User: Which surface of the sulfur carrier protein TusA, from Actinobacillus pleuropneumoniae serotype 5b, does this antibody Fv cover?

Target: MTDIKIDQTLDTLGLRCPEPVMLTRKTIRNMAEGEVLLIVADDPATTRDISSFCEFMDHQLLNSETENTPYRYWVKKGL

Starting binder: VH: QVQLVQSGAEVKKPGASVKVSCKAFGYTFTNNNIHWVRQAPGQGLEWVGWIIPLLGKTNYAQKFQGRVTMTRDTSISTAYMELSRLRSDDTAVYYCARSNVKILALDIWGQGTMVTVSS VL: DIQMTQSPSSVSASVGDRVTIACRASESINNYLNWYQQRPGKAPQLLIYAASNLQSGVPSRFSGSGSGTDFTLTINSLQPEDFATYYCQQRSSSPVTFGGGTKLEIK

Modelled complex:
Amino acid sequence: MTDIKIDQTLDTLGLRCPEPVMLTRKTIRNMAEGEVLLIVADDPATTRDISSFCEFMDHQLLNSETENTPYRYWVKKGL
Amino acid sequence: QVQLVQSGAEVKKPGASVKVSCKAFGYTFTNNNIHWVRQAPGQGLEWVGWIIPLLGKTNYAQKFQGRVTMTRDTSISTAYMELSRLRSDDTAVYYCARSNVKILALDIWGQGTMVTVSS
Amino acid sequence: DIQMTQSPSSVSASVGDRVTIACRASESINNYLNWYQQRPGKAPQLLIYAASNLQSGVPSRFSGSGSGTDFTLTINSLQPEDFATYYCQQRSSSPVTFGGGTKLEIK
């Protein structure tokens, strides 16, 4: 269990690549810098795609839980 | 104070459509998915689908694909489910429920809307 | 799809009894199992999430246990208001699926 404050959530259970990452980008665009997004997914592609998205866009992947579905990602919006 | 309030009962003929509304109170409507679940008389719970109110994205159970449309109006914190080409076996109570992502459960349910399909 | 099997389908018990209801998943769902109570004529209400966590306002006589595929809901010291149907639900993967329900009747 994490004590990370969560400012926005995005539940993509049932969606497949590329939709979870596309929706993540869309959601983060409307967030303020430093706010945290909790993403839920069951597409295995997200285990790589979310991490790559954060690296490319200079967002911070604070934590992830990907051993079993549902996968969860805590993403802090960067500059 | 957190609640979901649904529109009233509907009686429809086979072949018609019905649109059920679900208005949210006491929380930020766009923060959580809204699920729709139905229950035929004397039967169990059947998942129909969900909508992401922030983005309008939907995901439907395969059984309803092509007949169900879920929409929302964020300005009035209201979700909608429309079911078309109604059949007598669509007779059920239709519930909306909030999916609380932090606990991964449907933690707030509407009171239900009875839809009766009869000739 | 993950099938959820509940047993028994119905049970009759007296006030004060201890009742146990089982739920089995067709594949591992870790602890992503919820329990709902539905009183006659009412909407379902969340009782337990993540297999064992009581939702706010739920009496402590309710408890949940299990992980993987086998889960139980236990009601200690059954009360008249516990007459209801109980549903398990998995939340591990889409589509969301419910058990068939267990109807609890008070003698």

Expert: It covers strand residues including Thr9, Asp11, Val40 and Arg72, loops around Leu13, Asp42 and Pro70, and a helix face bearing Glu19, Leu23, Lys26 and Thr27. Binder residues carry H: or L: for heavy or light chain, each numbered sequentially; target residues have no prefix. All structures and binding effects here are computed, not measured.

User: Does H:N33Y/H:K57H/L:Y32M raise, lower or preserve binding?

Expert: H:Asn33 hydrogen-bonds to Asp11's backbone, H:Lys57 touches Leu15 and Leu23 and pairs with Glu19, and L:Tyr32 rests on Thr69 and Pro70. The variant sharply lowers predicted binding. H:Tyr33 keeps the backbone bond, but H:His57 retains only Leu23 and L:Met32 only Pro70. Thinner packing may contribute, though no single replacement can be blamed.

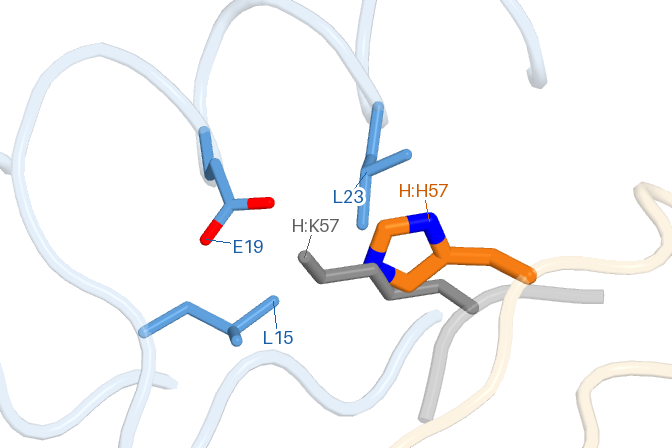
H:K57H beside Leu15, Glu19 and Leu23, with the old side chain gray, the new orange and target residues blue. Throughout, dashed lines are the polar contacts of just the one model drawn; some don't hold up in repeat predictions, and the text doesn't count them.

User: My colleague thinks L:S94V binds more poorly than the working design. Is that true?

Expert: L:Ser94 touches Leu13, and its backbone bonds to Asp42. Yes, predicted binding is far weaker. The variant has no reliable modelled pose, so crowding by the branched valine is only a guess.

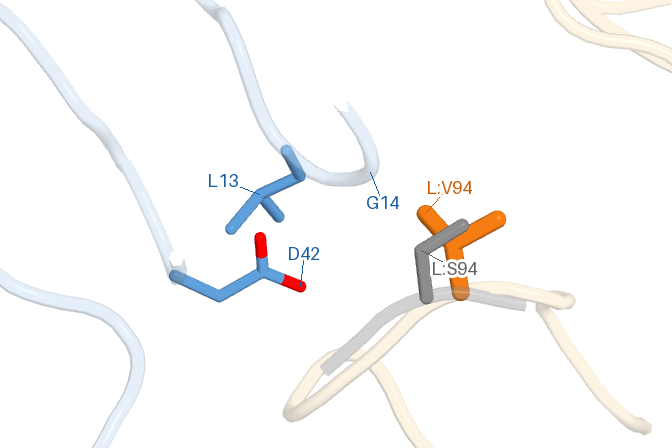
L:S94V near Leu13, Gly14 and Asp42.

User: Rate H:L54Y/H:V101L/L:N30S for binding.

Expert: H:Leu54 contacts Gln8, H:Val101 contacts Thr9 and Leu38, and L:Asn30 grazes Asn68. Very harmful, the predictions say. H:Tyr54 bonds to the target's Asn30, L:Ser30 makes no lasting contact, and H:Leu101 trades Leu38 for Leu10, Asp11 and Val40. Hydrogen bonds to Gln8 and Asp11 disappear, perhaps because added bulk displaces the neighbouring loop.

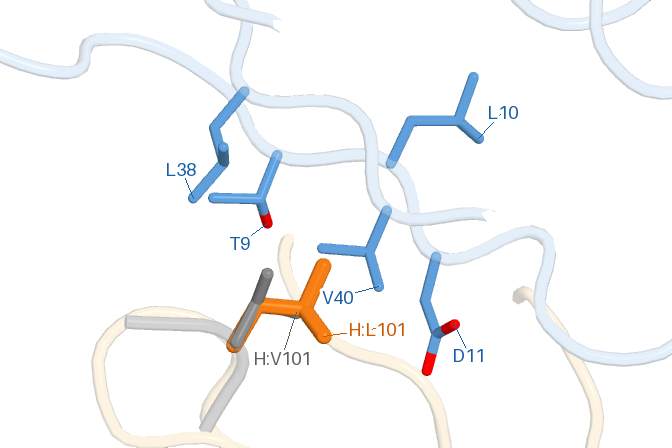
H:V101L among Thr9, Leu10, Asp11, Leu38 and Val40.

User: What does H:N33H do to binding?

Expert: H:Asn33 bonds to Asp11's backbone. The replacement is predicted to preserve binding. Histidine lies against Leu10 and Asp11, which may offset the lost bond. The starting sequence remains the working design.

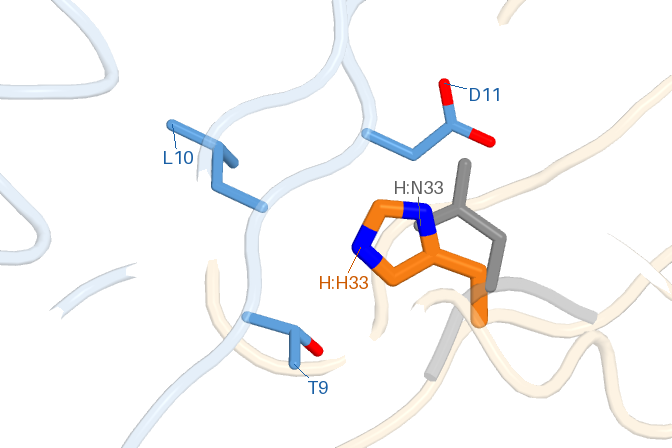
H:N33H beside Thr9, Leu10 and Asp11.

User: Would H:L55N weaken binding, as my colleague suspects?

Expert: H:Leu55 leans on Leu23 and Lys26 in the helix. Yes, predicted binding falls steeply. No dependable pose emerges, but a polar amide plausibly suits this greasy patch poorly.

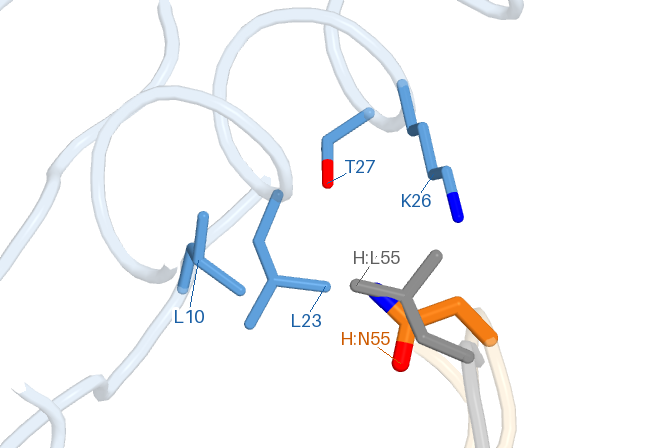
H:L55N near Leu10, Leu23, Lys26 and Thr27.

User: How would you rate H:L104I?

Expert: H:Leu104, in the third heavy-chain loop, sits against Val40 and Arg72. Harmful, by prediction. Isoleucine touches Pro70 and Arg72 but misses Val40, suggesting that branching nearer the backbone fits this spot less well.

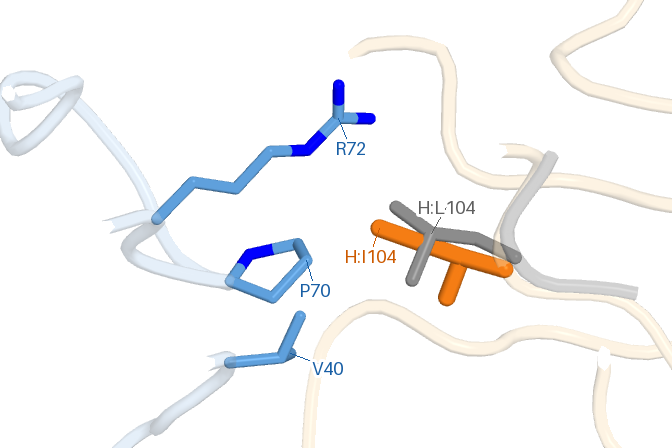
H:L104I with Val40, Pro70 and Arg72.

User: Does H:K57W raise, lower or preserve binding?

Expert: H:Lys57 lies along Leu15 and Leu23, forming a salt bridge with Glu19. Predicted binding drops greatly. Tryptophan contacts Glu19, Met22 and Leu23 without pairing charges, while bonds to Gln8 vanish elsewhere. Its large ring may shift the heavy chain.

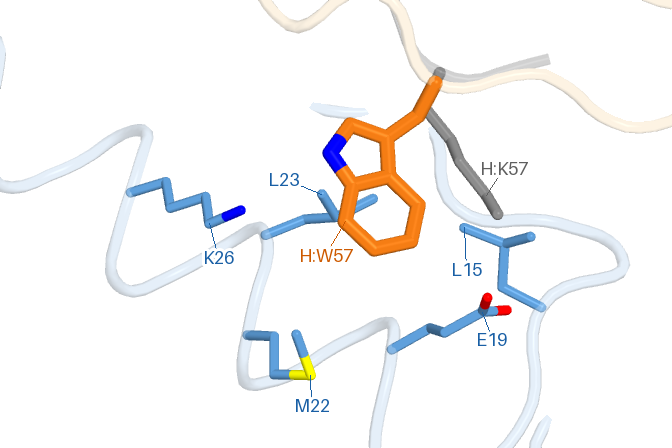
H:K57W among Leu15, Glu19, Met22, Leu23 and Lys26.

User: My colleague expects H:K57R/H:V101L/L:Y32F to bind more poorly. Do you agree?

Expert: H:Lys57 pairs with Glu19, H:Val101 meets Thr9 and Leu38, and L:Tyr32 meets Thr69 and Pro70. No, predicted binding is comparable, and the working design stays. H:Arg57 keeps the salt bridge, H:Leu101 again reaches Val40, and L:Phe32 adds Arg72. Gains and losses could be cancelling.

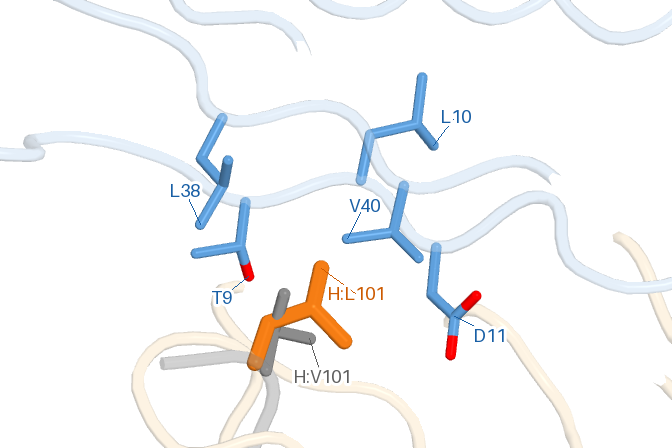
H:V101L with Thr9, Leu10, Asp11, Leu38 and Val40.

User: Rate H:V101L alone.

Expert: H:Val101 rests on the strand residues Thr9 and Leu38. It is predicted to be very harmful. Leucine touches Thr9, Leu10, Asp11 and Val40, but H:Asn31 loses its bond to Gln8. The longer side chain probably fits awkwardly, a cost its companions in the previous variant apparently offset.

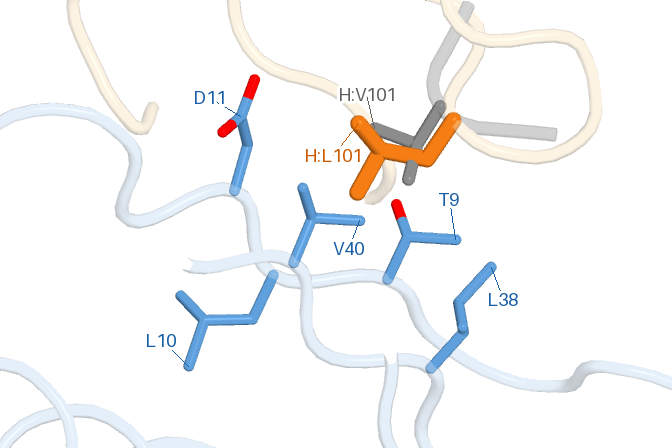
H:V101L against Thr9, Leu10, Asp11, Leu38 and Val40.

User: Which way does L:Y32F/L:S92Y/L:P95R move binding?

Expert: L:Tyr32 contacts Thr69 and Pro70, L:Ser92 hydrogen-bonds with Thr69, and L:Pro95 has no stable target partner. The variant lowers predicted binding. L:Phe32 adds Leu13, L:Arg95 stays unengaged, and L:Tyr92 only brushes Leu13, Gly14, Arg16 and Asp42. Losing the Thr69 bonds is a plausible cause, though not isolated here.

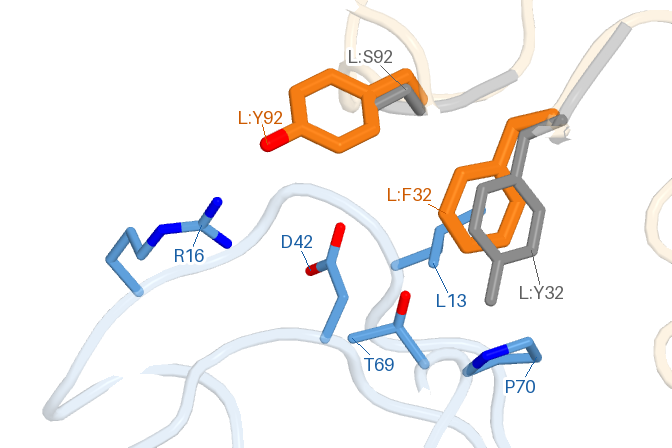
L:Y32F/L:S92Y near Leu13, Arg16, Asp42, Thr69 and Pro70, with the old binder overlaid on the new pose.

User: Is H:L55F a poorer binder, as my colleague thinks?

Expert: H:Leu55 touches Leu23 and Lys26. No, it is predicted to bind more strongly, and it becomes the working design. Phenylalanine keeps both contacts and reaches Thr27. Broader nonpolar coverage of the helix seems to outweigh the loss of hydrogen bonds to Gln8.

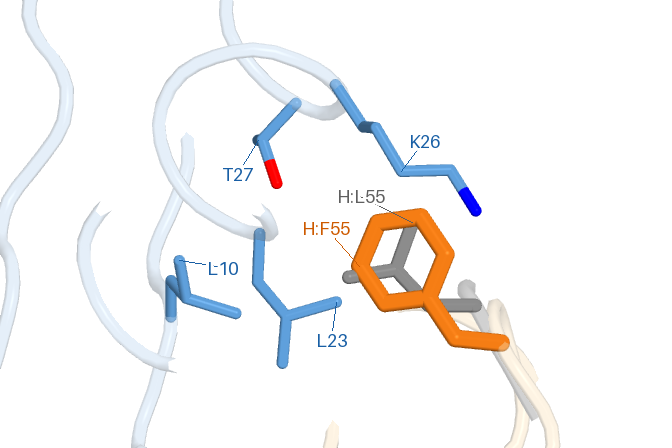
H:L55F near Leu10, Leu23, Lys26 and Thr27.

User: Rate L:Y32F on that background.

Expert: L:Tyr32 now contacts Thr69, Pro70 and Arg72, and hydrogen-bonds to that arginine. Beneficial, by prediction, so it joins the working design. Phenylalanine keeps the packing without the bond, suggesting that the ring does the work and the hydroxyl does not repay the cost of shedding water.

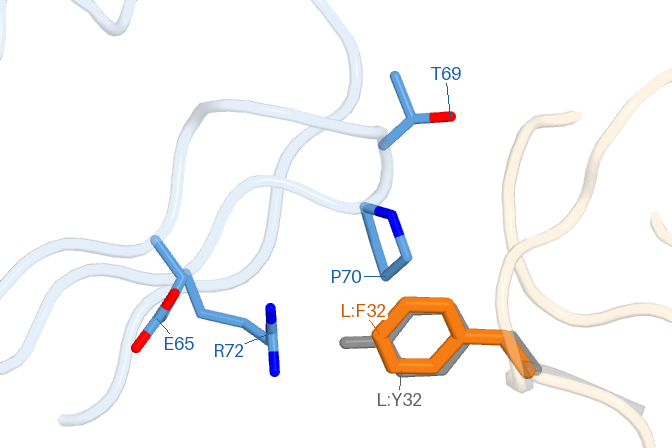
L:Y32F beside Glu65, Thr69, Pro70 and Arg72.

User: Does H:S99N raise, lower or preserve binding?

Expert: H:Ser99 scarcely reaches Asp11. Predicted binding is preserved, leaving the working design unchanged. The longer asparagine hydrogen-bonds to Asp11, but H:Val101 loses that residue and H:Phe55 loses Thr27, possibly an even trade.

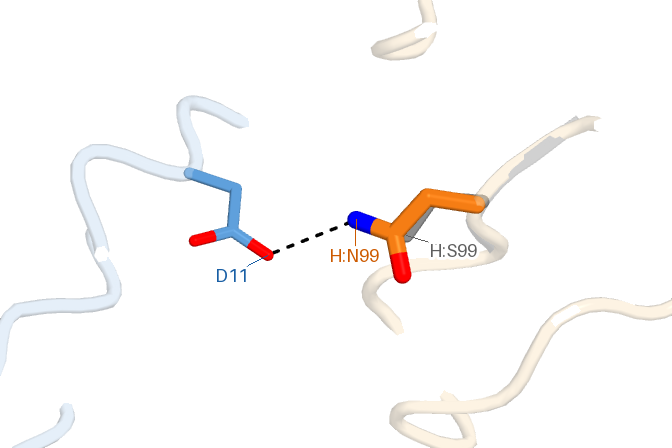
H:S99N next to Asp11.

User: My colleague says H:N31G/H:K57T/L:N31G binds less well. Your opinion?

Expert: H:Asn31 bonds through its backbone to Thr9, H:Lys57 meets Leu15 and Glu19, and L:Asn31 has no persistent contact. No, computed binding is comparable, and the variant is not kept. H:Gly31 grazes Thr9, L:Gly31 stays free, and H:Thr57 touches Leu15 and Leu23. That packing may make the salt bridge dispensable.

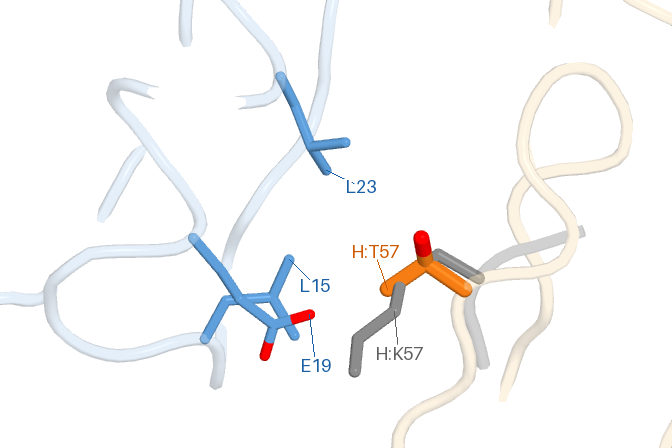
H:K57T with Leu15, Glu19 and Leu23.

User: How does H:K102F rate?

Expert: H:Lys102 lies against Ile6 and Thr9. Strongly harmful, in the predictions. Phenylalanine touches the same residues, while H:Val101 loses Val40. These small contact changes do not explain so large a drop.

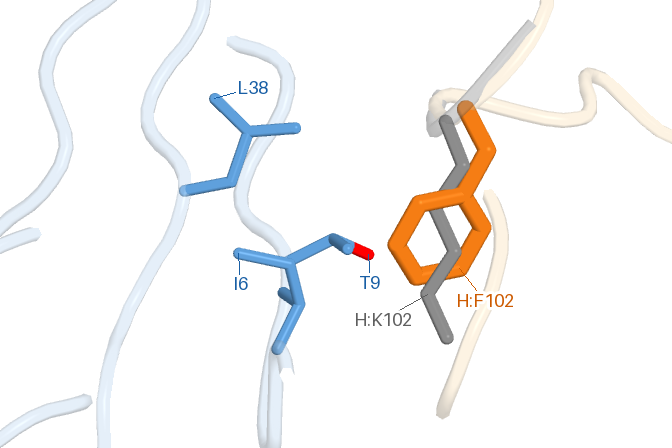
H:K102F near Ile6, Thr9 and Leu38.

User: What does H:N31G alone do to binding?

Expert: H:Asn31 uses its backbone to bond with Thr9. Binding is expected to hold steady, so the working design stands. Glycine makes the same bond, implying that the side chain contributes little here.

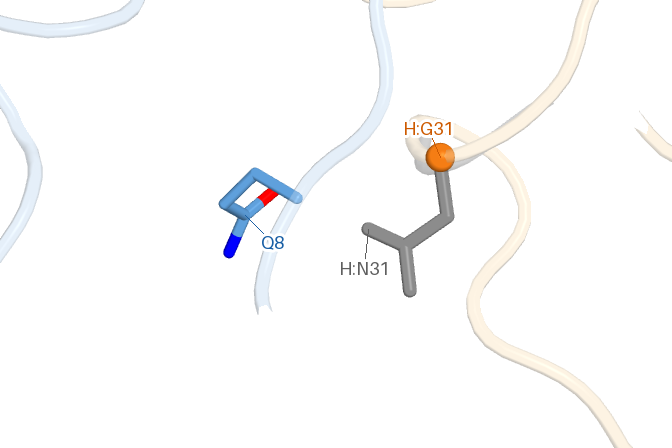
H:N31G beside Gln8.

User: Does H:N31G/H:L54N/H:S99N bind more poorly, as my colleague believes?

Expert: H:Asn31 bonds to Thr9, H:Leu54 now lacks a regular partner, and H:Ser99 skims Asp11. No, predicted binding is slightly stronger, making this the working design. H:Gly31 keeps the backbone bond, H:Asn54 remains unengaged, and H:Asn99 bonds to Asp11. That bond and the removal of an idle greasy side chain may help together, but H:N31G and H:S99N are each neutral alone, and H:L54N is not isolated.

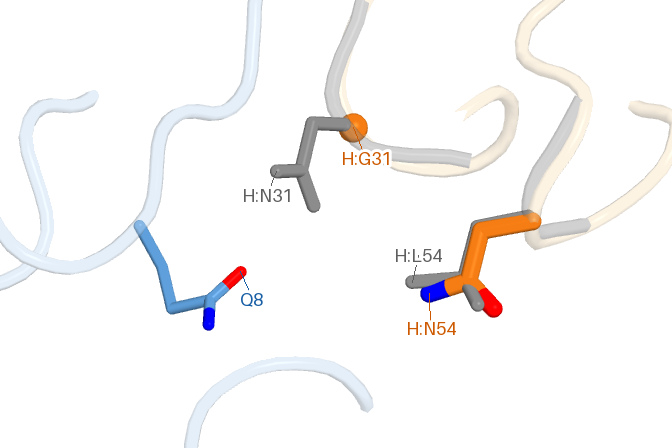
H:N31G/H:L54N near Gln8.

User: Rate H:K57V.

Expert: H:Lys57 contacts Leu15 and Leu23 and pairs with Glu19. Neutral, by prediction, so lysine stays. Valine keeps both leucine contacts, again suggesting that compact packing can stand in for the salt bridge.

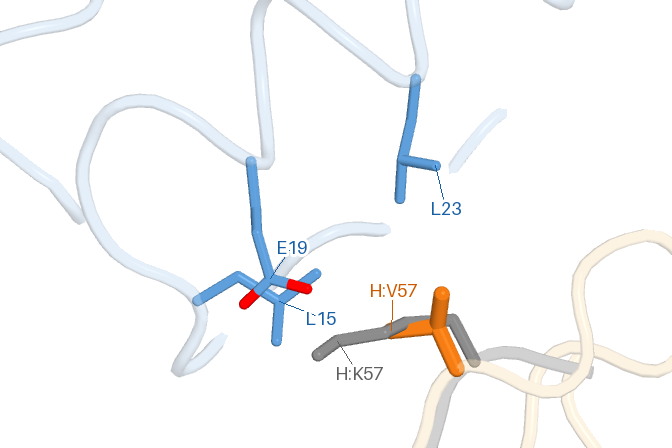
H:K57V beside Leu15, Glu19 and Leu23.

User: Which design comes out best, and what does this target want?

Expert: The best carries H:N31G/H:L54N/H:L55F/H:S99N/L:Y32F and is predicted to bind far better than the start, with a confidently modelled interface.

Final binder: VH: QVQLVQSGAEVKKPGASVKVSCKAFGYTFTGNNIHWVRQAPGQGLEWVGWIIPNFGKTNYAQKFQGRVTMTRDTSISTAYMELSRLRSDDTAVYYCARNNVKILALDIWGQGTMVTVSS VL: DIQMTQSPSSVSASVGDRVTIACRASESINNFLNWYQQRPGKAPQLLIYAASNLQSGVPSRFSGSGSGTDFTLTINSLQPEDFATYYCQQRSSSPVTFGGGTKLEIK

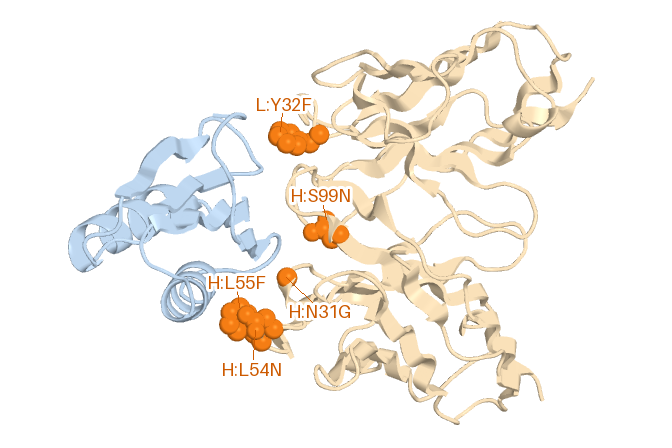
The whole final complex, with the target pale blue, the binder pale orange and side chains that differ from the start as orange spheres.

The predictions favor phenylalanine at two sites: H:55, against the helix at Leu23, Lys26 and Thr27, and L:32, against Pro70 and Arg72. They favor keeping the aliphatic shapes of H:Val101 and H:Leu104 over the strands, and H:Lys102 beside Ile6. Polar contacts complete the modelled interface: H:Asn33, H:Asn99 and L:Arg91 engage Asp11, H:Trp50 bonds to Leu13's backbone, and the small L:Ser92 and L:Ser94 hold Thr69 and Asp42. At H:57, the tolerated side chains touch Leu15 and Leu23, and charge appears optional.

The predictions argue against asparagine at H:55, tryptophan at H:57, leucine alone at H:101, phenylalanine at H:102, isoleucine at H:104, valine at L:94 and, less certainly, tyrosine at L:92. Added bulk is favored at H:55, but elsewhere touching more of the target does not guarantee better predicted binding.